Target, a SiaC-family regulatory phosphoprotein domain from Cytophagales (possibly one domain of a longer protein): MLRPLHLERKPDTPAVKFDLNGTLSVAGRSLPENAESFYKPLIDWVDRYADTAEPAVTVLTIELEYFNSSSVKQILMILLKLEELHRKEGKEVQVIWSYNQDDELMEMKGREMESLIDLPFSMQAYSL
Starting binder, a nanobody: EVQLVESGGGLVQAGGSLRLSCVASGITSNGKYQAWYRQPPGNERDWVATIILDFTIYADSVKGRFTVSRDNAKNTLYLQMNSLEPEDTATYYCWDRKAKIWGQGTLVTVSS

A model of the two together, with the target as the first chain:
């Protein structure tokens, strides 16, 4: 039986809150020493969730202050799994890309992922 | 008008290797999101491998045996298949995210 996945934020790894009600979030900084190892439980969780999802709507919020190049592939793998869910009858997935309004690089990274991934993105700028 | 043309299929013994090519004409994703799929005889089309932002991602069944790559100058996507097994027998298709099209396919038959 799939259970919620909650990881506390650490200086080099983001907070993770994946709930069965379809509210998914990743927030903080992603600088893991081994990105594959950190993200494997997230990817495995999403894979099982996409197979068994009860909610009609799933929302993934990504609010990363920074992510290193090794995290890019892992984030893309999560998004690709959610594309599969989005294509199922009666299912919808939305992505919220939340970024500091002054961080042009993070906005650009979100726009690039939006252009690649067949999911609706909502680009959400915030101020500090 | 975008066209994808697969080639390089054929008959090979188990344990052998083949390299498939997919040549594109027209406007494509240029390696930003392209994929290989395969359709075994009498079955549905299965995902094999993806190249996205120059990252490569593989189905578990082919990981370590298959390698996807791209030659941007030739606008060609490749699939290097090593250690082939009879279960790899299928028609192989390339796919492009931007054009949202398939090629015609190239048949790979792996004999035991």
């Amino acid at each position: 039986m799939l259970r919620p996945l909650h990881l506390e934020r650490k200086p080099d790894t983001p907070a993770v809150k994946f709930d069965l009600n379809g509210t998914l979030s990743v927030a903080g900084r992603s600088l893991p020493e081994n990105a594959e190892s950190f993200y494997k439980p997230l990817i495995d969780w999403v894979d099982r969730y996409a197979d068994t999802a009860e909610p009609a709507v799933t929302v993934l919020t990504i609010e990363l202050e920074y992510f290193n190049s090794s995290s890019v592939k892992q984030i893309l793998m999560i998004l690709l799994k959610l594309e599969e869910l989005h294509r199922k009858e009666g299912k919808e997935v939305q992505v919220i890309w939340s970024y500091n309004q002054d961080d042009e690089l993070m906005e650009m990274k979100g726009r690039e992922m939006e252009s690649l991934i067949d999911l609706p993105f909502s680009m959400q700028a915030y101020s500090l | 008008e975008v066209q994808l043309v697969e080639s390089g299929g054929g008959l090979v013994q188990a344990g052998g290797s083949l390299r498939l090519s997919c040549v594109a004409s027209g406007i494509t994703s240029n390696g930003k999101y392209q994929a290989w799929y395969r359709q075994p005889p009498g079955n549905e089309r299965d995902w094999v491998a993806t190249i996205i932002l120059d990252f490569t991602i593989y189905a578990d069944s082919v990981k370590g045996r298959f390698t996807v790559s791209r030659d941007n100058a030739k606008n060609t996507l490749y699939l290097q298949m090593n250690s082939l097994e009879p279960e790899d027998t299928a028609t192989y298709y390339c796919w492009d995210r931007k054009a949202k099209i398939w090629g015609q396919g190239t048949l790979v038959t792996v004999s035991s």

All numbering runs sequentially along each chain as shown. The structures and binding outcomes here are model predictions, not measurements, so experiments might tell a different story.

The site on the target is mostly helical. Its greasy part is built from V72, L76, M77, L80 and L116, with K73 alongside. Around that sit the acidic residues E83, E112 and D118, the last of them in a loop with I117.

In the starting model, CDR2 did most of the work. Binder I52 and L53 packed against L116, F55 sat on V72, K73 and L76, and I57 touched M77, while the backbone of T56 hydrogen-bonded to K73. From CDR1, Y33 packed on L80 and L116 and hydrogen-bonded to E83. From CDR3, R97 formed a salt bridge with D118. Each step below was built on the template, meaning the best design up to that point.

**Step 1: K32Y, L53I, F55I**

Three mutations went in together. K32 in CDR1 made only slight contact with target L116. In CDR2, L53 packed on E112 and L116, and F55 covered V72, K73 and L76.

One would have expected the triple variant, compared with the template, to bind the target far more weakly. The template stayed. The model gave no reliable placement for the variant, so there were no new contacts to read. Losing the aromatic ring at 55 may have cost hydrophobic cover, but the three mutations can't be separated.

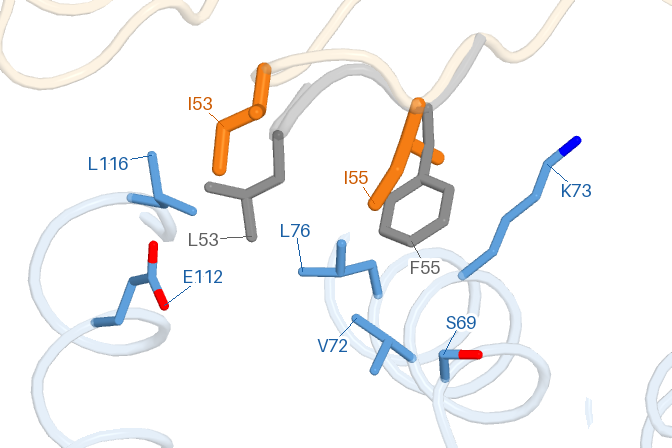
L53I and F55I laid onto the earlier design's pose, near target residues V72, K73, L76, E112 and L116, with the old side chains gray, the new ones orange and the target's residues blue. The close-ups each come from a single predicted structure, whose polar contacts are dashed; the text goes by what most predictions agree on, which may be fewer bonds.

**Step 2: T56P**

T56 sits in CDR2, and its contribution came from its backbone, which hydrogen-bonded to target K73. The mutation put the rigid residue proline there.

The predicted outcome of T56P was a loss of binding to the target, so the template was kept. The modelled pose was too uncertain to show whether the K73 contact survived. Proline restricts the backbone, which may have suited this version of the loop poorly.

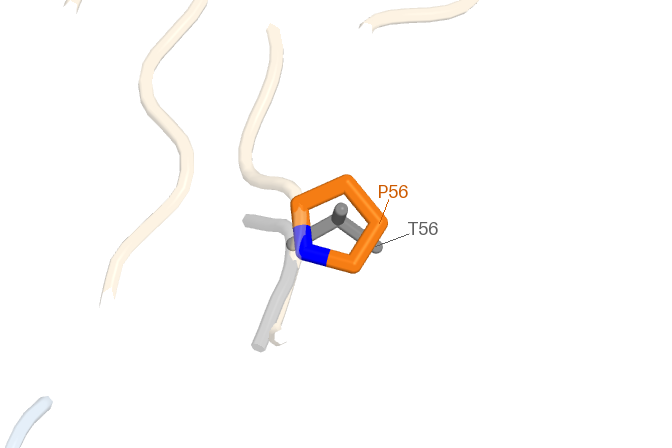
T56P in CDR2, with no target residue close enough to be drawn.

**Step 3: K32F**

This one tested CDR1 position 32 alone, swapping a charged lysine for a greasy aromatic. K32 still had only that slight contact with L116.

Variant K32F behaved, in the computation, as a badly compromised binder, and the template carried on unchanged. No trustworthy pose came out. The lost contact looks too small to explain such a large drop; losing a positive charge near an acidic site is one possible reason.

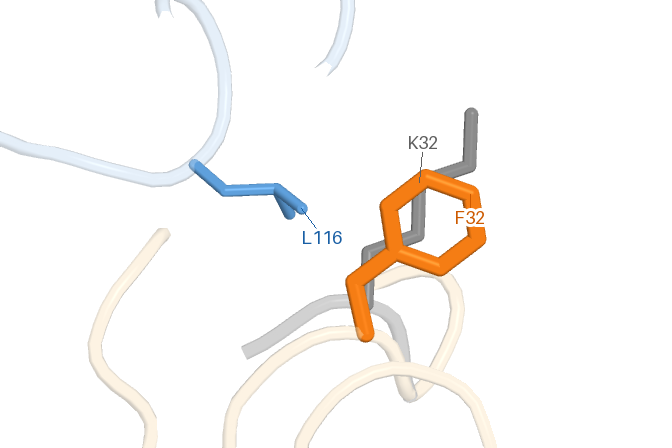
K32F in CDR1, beside target L116.

**Step 4: Y33R, L53H, T56L**

Y33 packed on L80 and L116 and hydrogen-bonded to E83. L53 packed on E112 and L116. T56 offered its backbone to K73. The mutations brought a positive charge to 33, a polar ring to 53 and a greasy side chain to 56.

Y33R/L53H/T56L vs. the template (predicted binding): advantage to the variant, which became the new template. In the model, R33 formed a salt bridge with E83, and its side chain hydrogen-bonded to the backbone of L116. H53 hydrogen-bonded to E112 while still packing there and on L116, and the backbone bond from 56 to K73 persisted. R97 also picked up contacts with L116 and the backbone of S115. The gain probably owes something to better pairing with the target's acidic residues, though the three mutations arrived together.

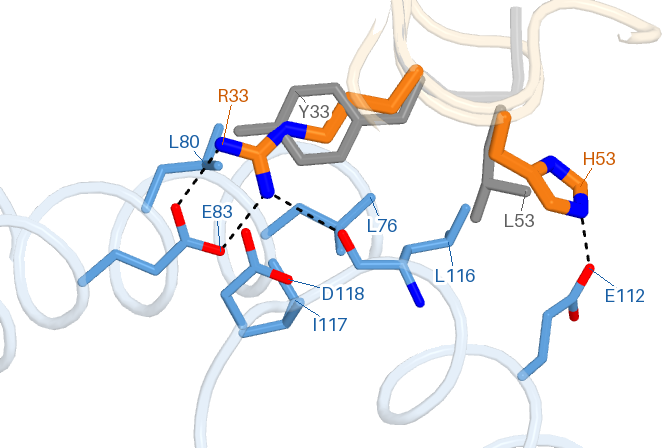
Y33R and L53H, with target residues including E83, E112 and L116.

**Step 5: I52L, F55G, R97L**

I52 packed on L76, L80 and L116, and F55 on V72, K73 and L76. In CDR3, R97 had its salt bridge with D118, a side-chain hydrogen bond to the backbone of S115, and packing on L116.

On the matter of I52L/F55G/R97L, predicted binding suffered heavily, and the template stood. The variant had no dependable pose. Glycine has no side chain to cover the greasy patch and leucine can't pair with D118, so either could have contributed, but nothing here isolates them.

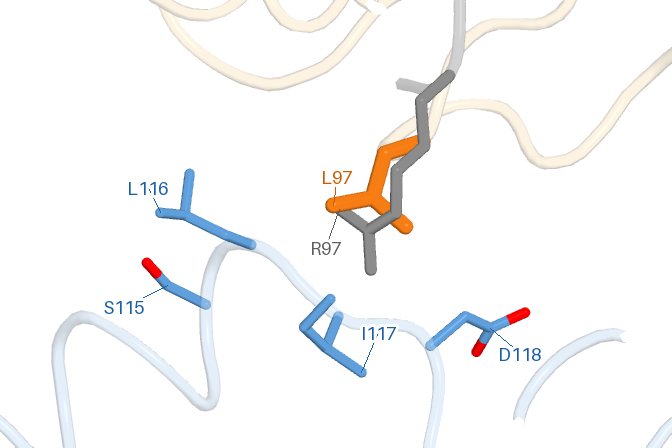
R97L in CDR3, near target residues S115, L116, I117 and D118.

**Step 6: K32Q, L56T**

K32 again made only light contact with L116, and L56 contributed its backbone hydrogen bond to K73. Both positions received uncharged polar side chains.

One would have expected the double variant, compared with the template, to bind the target far more weakly. It was dropped. Neither Q32 nor T56 held a steady contact. Elsewhere, I52 lost L76 and H53 lost its packing on E112 and L116, while R97 gained a side-chain bond to the backbone of I117. The loss of lysine's charge may matter again, but the pair can't be split.

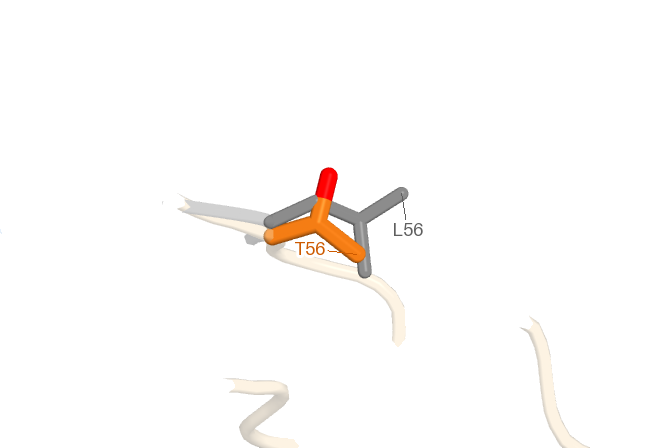
L56T, with the old binder laid onto the new pose and no target residue close enough to be drawn.

**Step 7: F55Y**

F55 lay on V72, K73 and L76. Tyrosine keeps the aromatic ring and adds a hydroxyl.

The predicted outcome of F55Y was a loss of binding to the target, and the template remained F55. Y55 kept all three contacts, and R97 even gained a side-chain hydrogen bond to the backbone of L116. The contact list therefore doesn't explain the loss; a polar hydroxyl sitting poorly in greasy surroundings is a plausible guess.

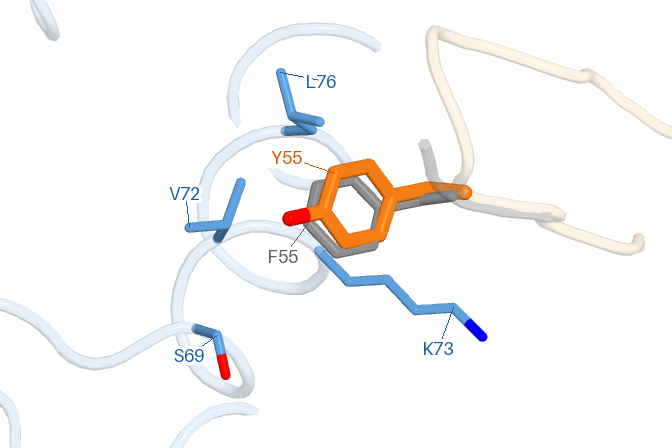
F55Y in CDR2, over target residues V72, K73 and L76.

**Step 8: F55W**

Same position, same starting contacts, but now a larger aromatic.

Variant F55W behaved, by prediction, as a severely compromised binder, and F55 was retained. The model couldn't settle on a pose. Tryptophan's extra bulk may simply have been too much for the space that phenylalanine filled.

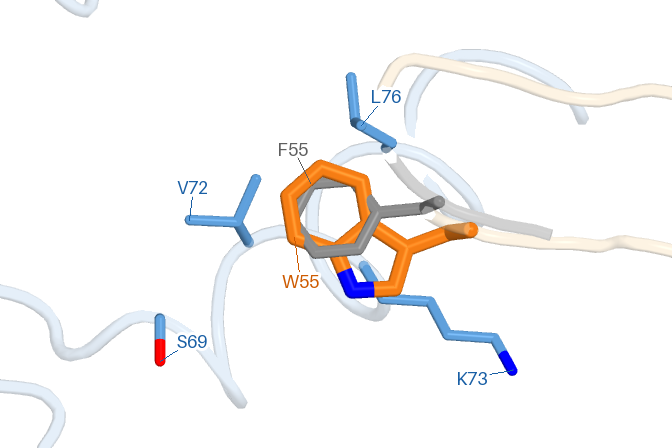
F55W in CDR2, near target residues V72, K73 and L76.

**Step 9: I52F**

I52, in the middle of the CDR2 contact, packed on L76, L80 and L116. Phenylalanine is bigger but equally greasy.

I52F vs. the template (predicted binding): advantage to the template, which was kept. F52 held all three contacts and added I117, and W47 reached M77. But H53 lost its contacts with E112, hydrogen bond included, and with L116. The larger ring probably crowded its neighbor.

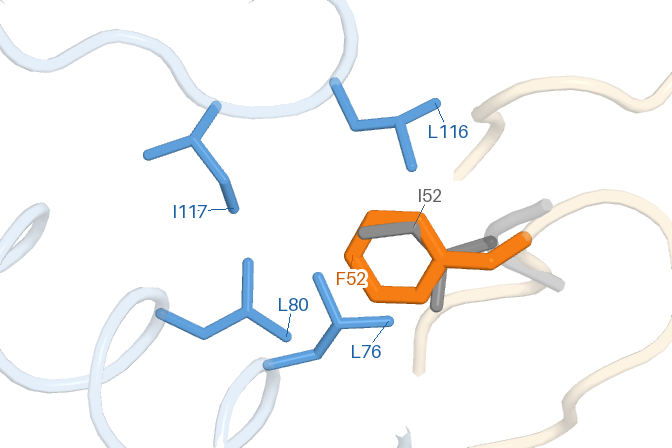
I52F in CDR2, with target residues L76, L80, L116 and I117.

**Step 10: F55L**

Back to position 55 and its contacts with V72, K73 and L76, this time with a greasy side chain that has no ring.

On the matter of F55L, predicted binding suffered badly, and the template held. No firm pose emerged to show what L55 would touch. Leucine is hydrophobic, so greasiness alone seems not to be enough; the flat aromatic ring probably matters too.

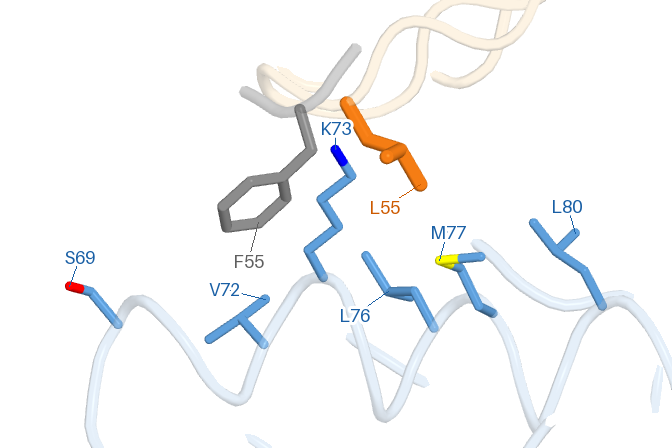
F55L in CDR2, near target residues V72, K73, L76 and M77.

**Step 11: I57F**

I57, at the far end of CDR2, packed on K73 and M77. The mutation replaced a branched aliphatic with an aromatic ring.

One would have expected the I57F variant, compared with the template, to bind the target more tightly, and it became the new template. F57 covered K73, L76, M77 and L80. R97 gained a side-chain bond to the backbone of L116, while I52 let go of L76 and H53 lost its packing on E112 and L116. The wider greasy contact from the larger ring likely outweighed those losses.

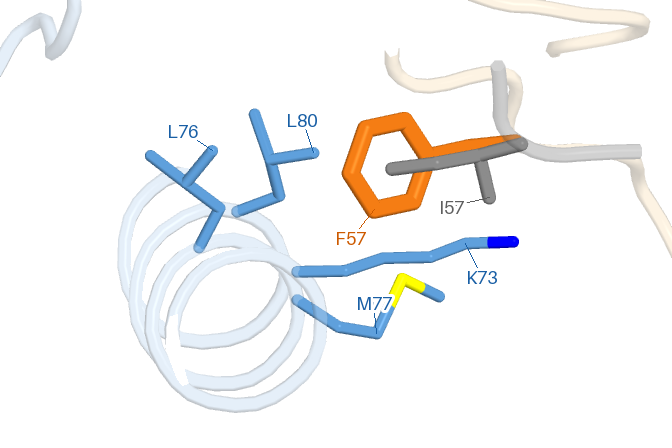
I57F in CDR2, covering target residues K73, L76, M77 and L80.

**Step 12: I52F, F55M**

I52 now packed on L80 and L116, and F55 still on V72, K73 and L76. This pair moved the aromatic ring from 55 to 52 and left a flexible methionine behind.

The predicted outcome of I52F/F55M was a large loss of binding to the target, so neither was carried forward. F52 touched L76 and L116 but not L80, and M55 lost V72. A new salt bridge between binder K63 and target E36 evidently didn't compensate. Losing the ring at 55 may be part of it, though both changes were made at once.

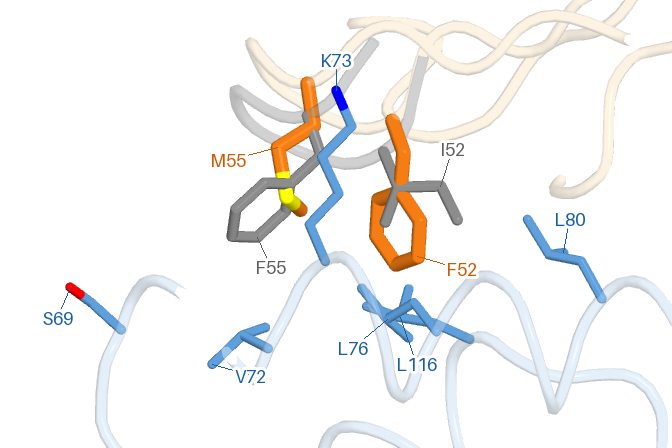
I52F and F55M, near target residues V72, K73, L76, L80 and L116.

**Step 13: I52R, F55K, F57M**

All three greasy CDR2 anchors changed: I52 on L80 and L116, F55 on V72, K73 and L76, and F57 on K73, L76, M77 and L80. Two of the replacements carried positive charge.

Variant I52R/F55K/F57M behaved, in the model, as a severely compromised binder, and the template stayed put. The pose was unreliable. Burying charge against a hydrophobic patch is costly, and K73 is itself positive, which probably made matters worse.

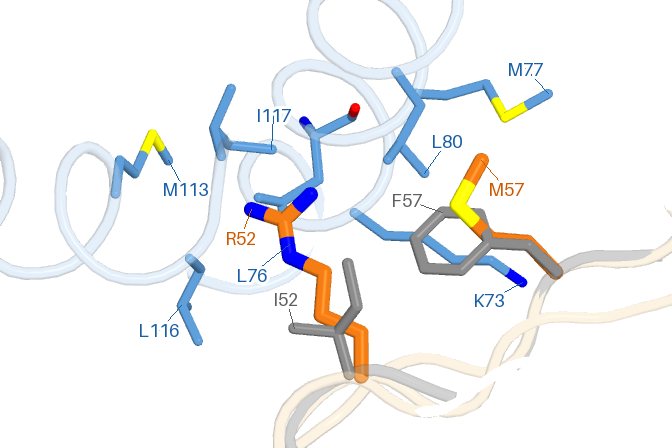
I52R and F57M laid onto the earlier design's pose, near target residues K73, L76, M77, L80 and L116.

**Step 14: H53Q, L56P**

H53 hydrogen-bonded to E112, and the backbone of L56 bonded to K73. Glutamine kept position 53 polar, and proline returned to 56, now in a different loop context.

H53Q/L56P vs. the template (predicted binding): advantage to the variant, the new template. Q53 kept the E112 bond and packed on L116, and the backbone of P56 still bonded to K73. R97 lost its bond to the backbone of L116. Q53's added packing may have helped, but the two mutations weren't tested apart.

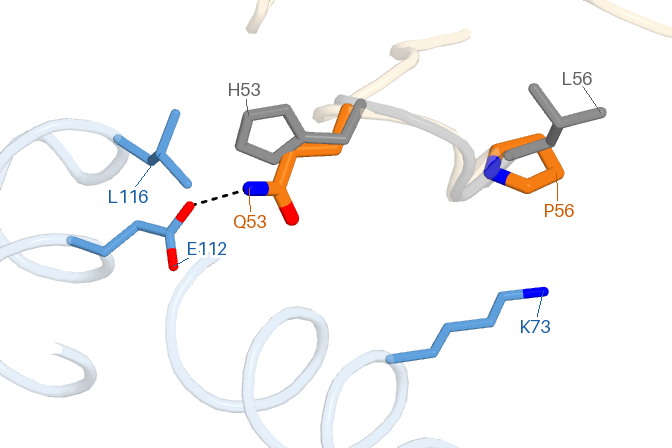
H53Q and L56P in CDR2, with target residues K73, E112 and L116.

**Step 15: R97N**

R97 had a salt bridge with D118, packing on L116 and D118, and a side-chain hydrogen bond to the backbone of S115. Asparagine is shorter and uncharged.

On the matter of R97N, predicted binding improved, and N97 joined the template. It made fewer contacts itself, keeping just a hydrogen bond to D118, but K100 now formed a salt bridge with that residue. The likely reason is that D118 still had a positive partner while N97 added a polar one.

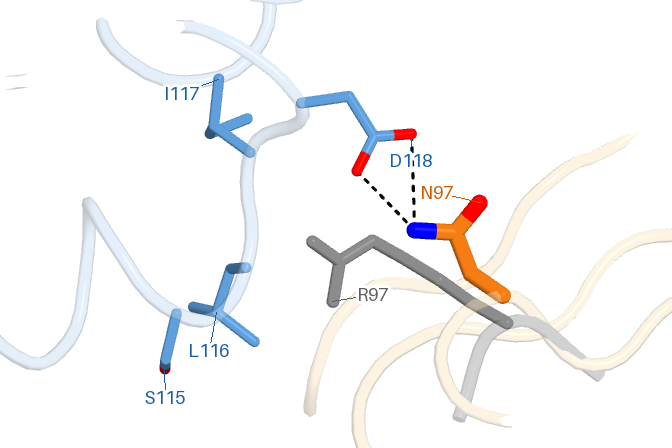
R97N in CDR3, near target residues S115, L116, I117 and D118.

**Step 16: I52T, F57Y, N97Y**

I52 packed on L76, L80 and L116, F57 on K73, L76, M77 and L80, and N97 hydrogen-bonded to D118. The mutations made 52 and 57 more polar and put a large aromatic at 97.

One would have expected the triple variant, compared with the template, to bind the target far more weakly, so the template was unchanged. With no dependable pose, the contacts can't assign blame. Added polarity against the leucines is a reasonable suspect.

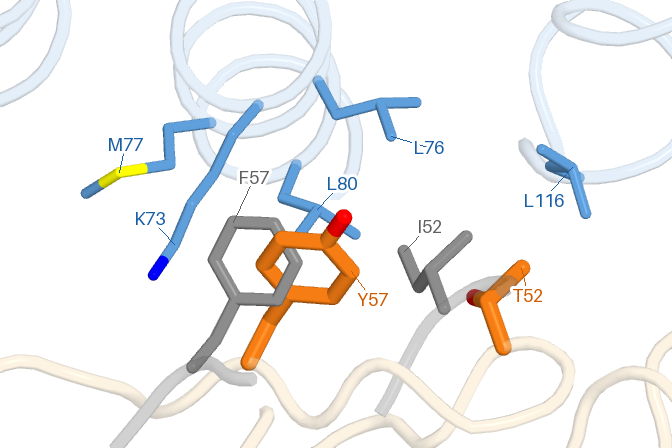
I52T and F57Y, near target residues K73, L76, M77, L80 and L116.

**Where it ended up**

The best design overall was the step 15 binder, which carries Y33R, L53Q, T56P, I57F and R97N relative to the start. It was predicted to bind far better than the starting nanobody, with a confidently modelled interface.

Final binder: EVQLVESGGGLVQAGGSLRLSCVASGITSNGKRQAWYRQPPGNERDWVATIIQDFPFYADSVKGRFTVSRDNAKNTLYLQMNSLEPEDTATYYCWDNKAKIWGQGTLVTVSS

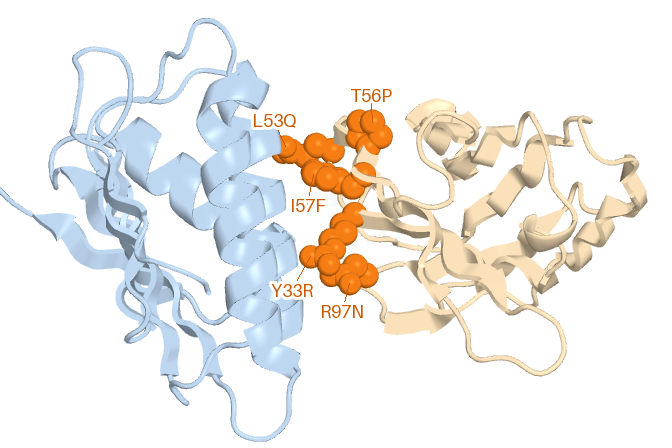
The whole final complex, with the target pale blue, the binder pale orange and the side chains that differ from the start shown as orange spheres.

**What this target wants from a binder**

The predictions favor a greasy CDR2 core with polar or charged contacts around it. Position 55 wants phenylalanine, over V72, K73 and L76: tyrosine, tryptophan and leucine each lost on their own, and every other replacement sat in a losing combination. Position 57 also favors phenylalanine, which gained alone; methionine and tyrosine appeared only in losing groups. Position 52 favors isoleucine against L76, L80 and L116, since phenylalanine alone was worse and the other swaps failed in company.

Around that core, the acidic residues want partners. Arginine at 33 pairs with E83, and histidine or glutamine at 53 can reach E112, though all of these arrived alongside other mutations. At 97, asparagine beat arginine on its own, with K100 supplying the charge for D118. Lysine at 32 is best left alone: phenylalanine was far worse by itself, and tyrosine and glutamine were in losing sets, for reasons the contacts don't make clear.

Position 56 works through its backbone bond to K73, and its best residue depends on context: proline lost in the starting design but was part of a later gain. What to avoid, then, is charge or added polarity in the greasy core, extra bulk at 52 or 55, and judging a mutation by its number of contacts alone.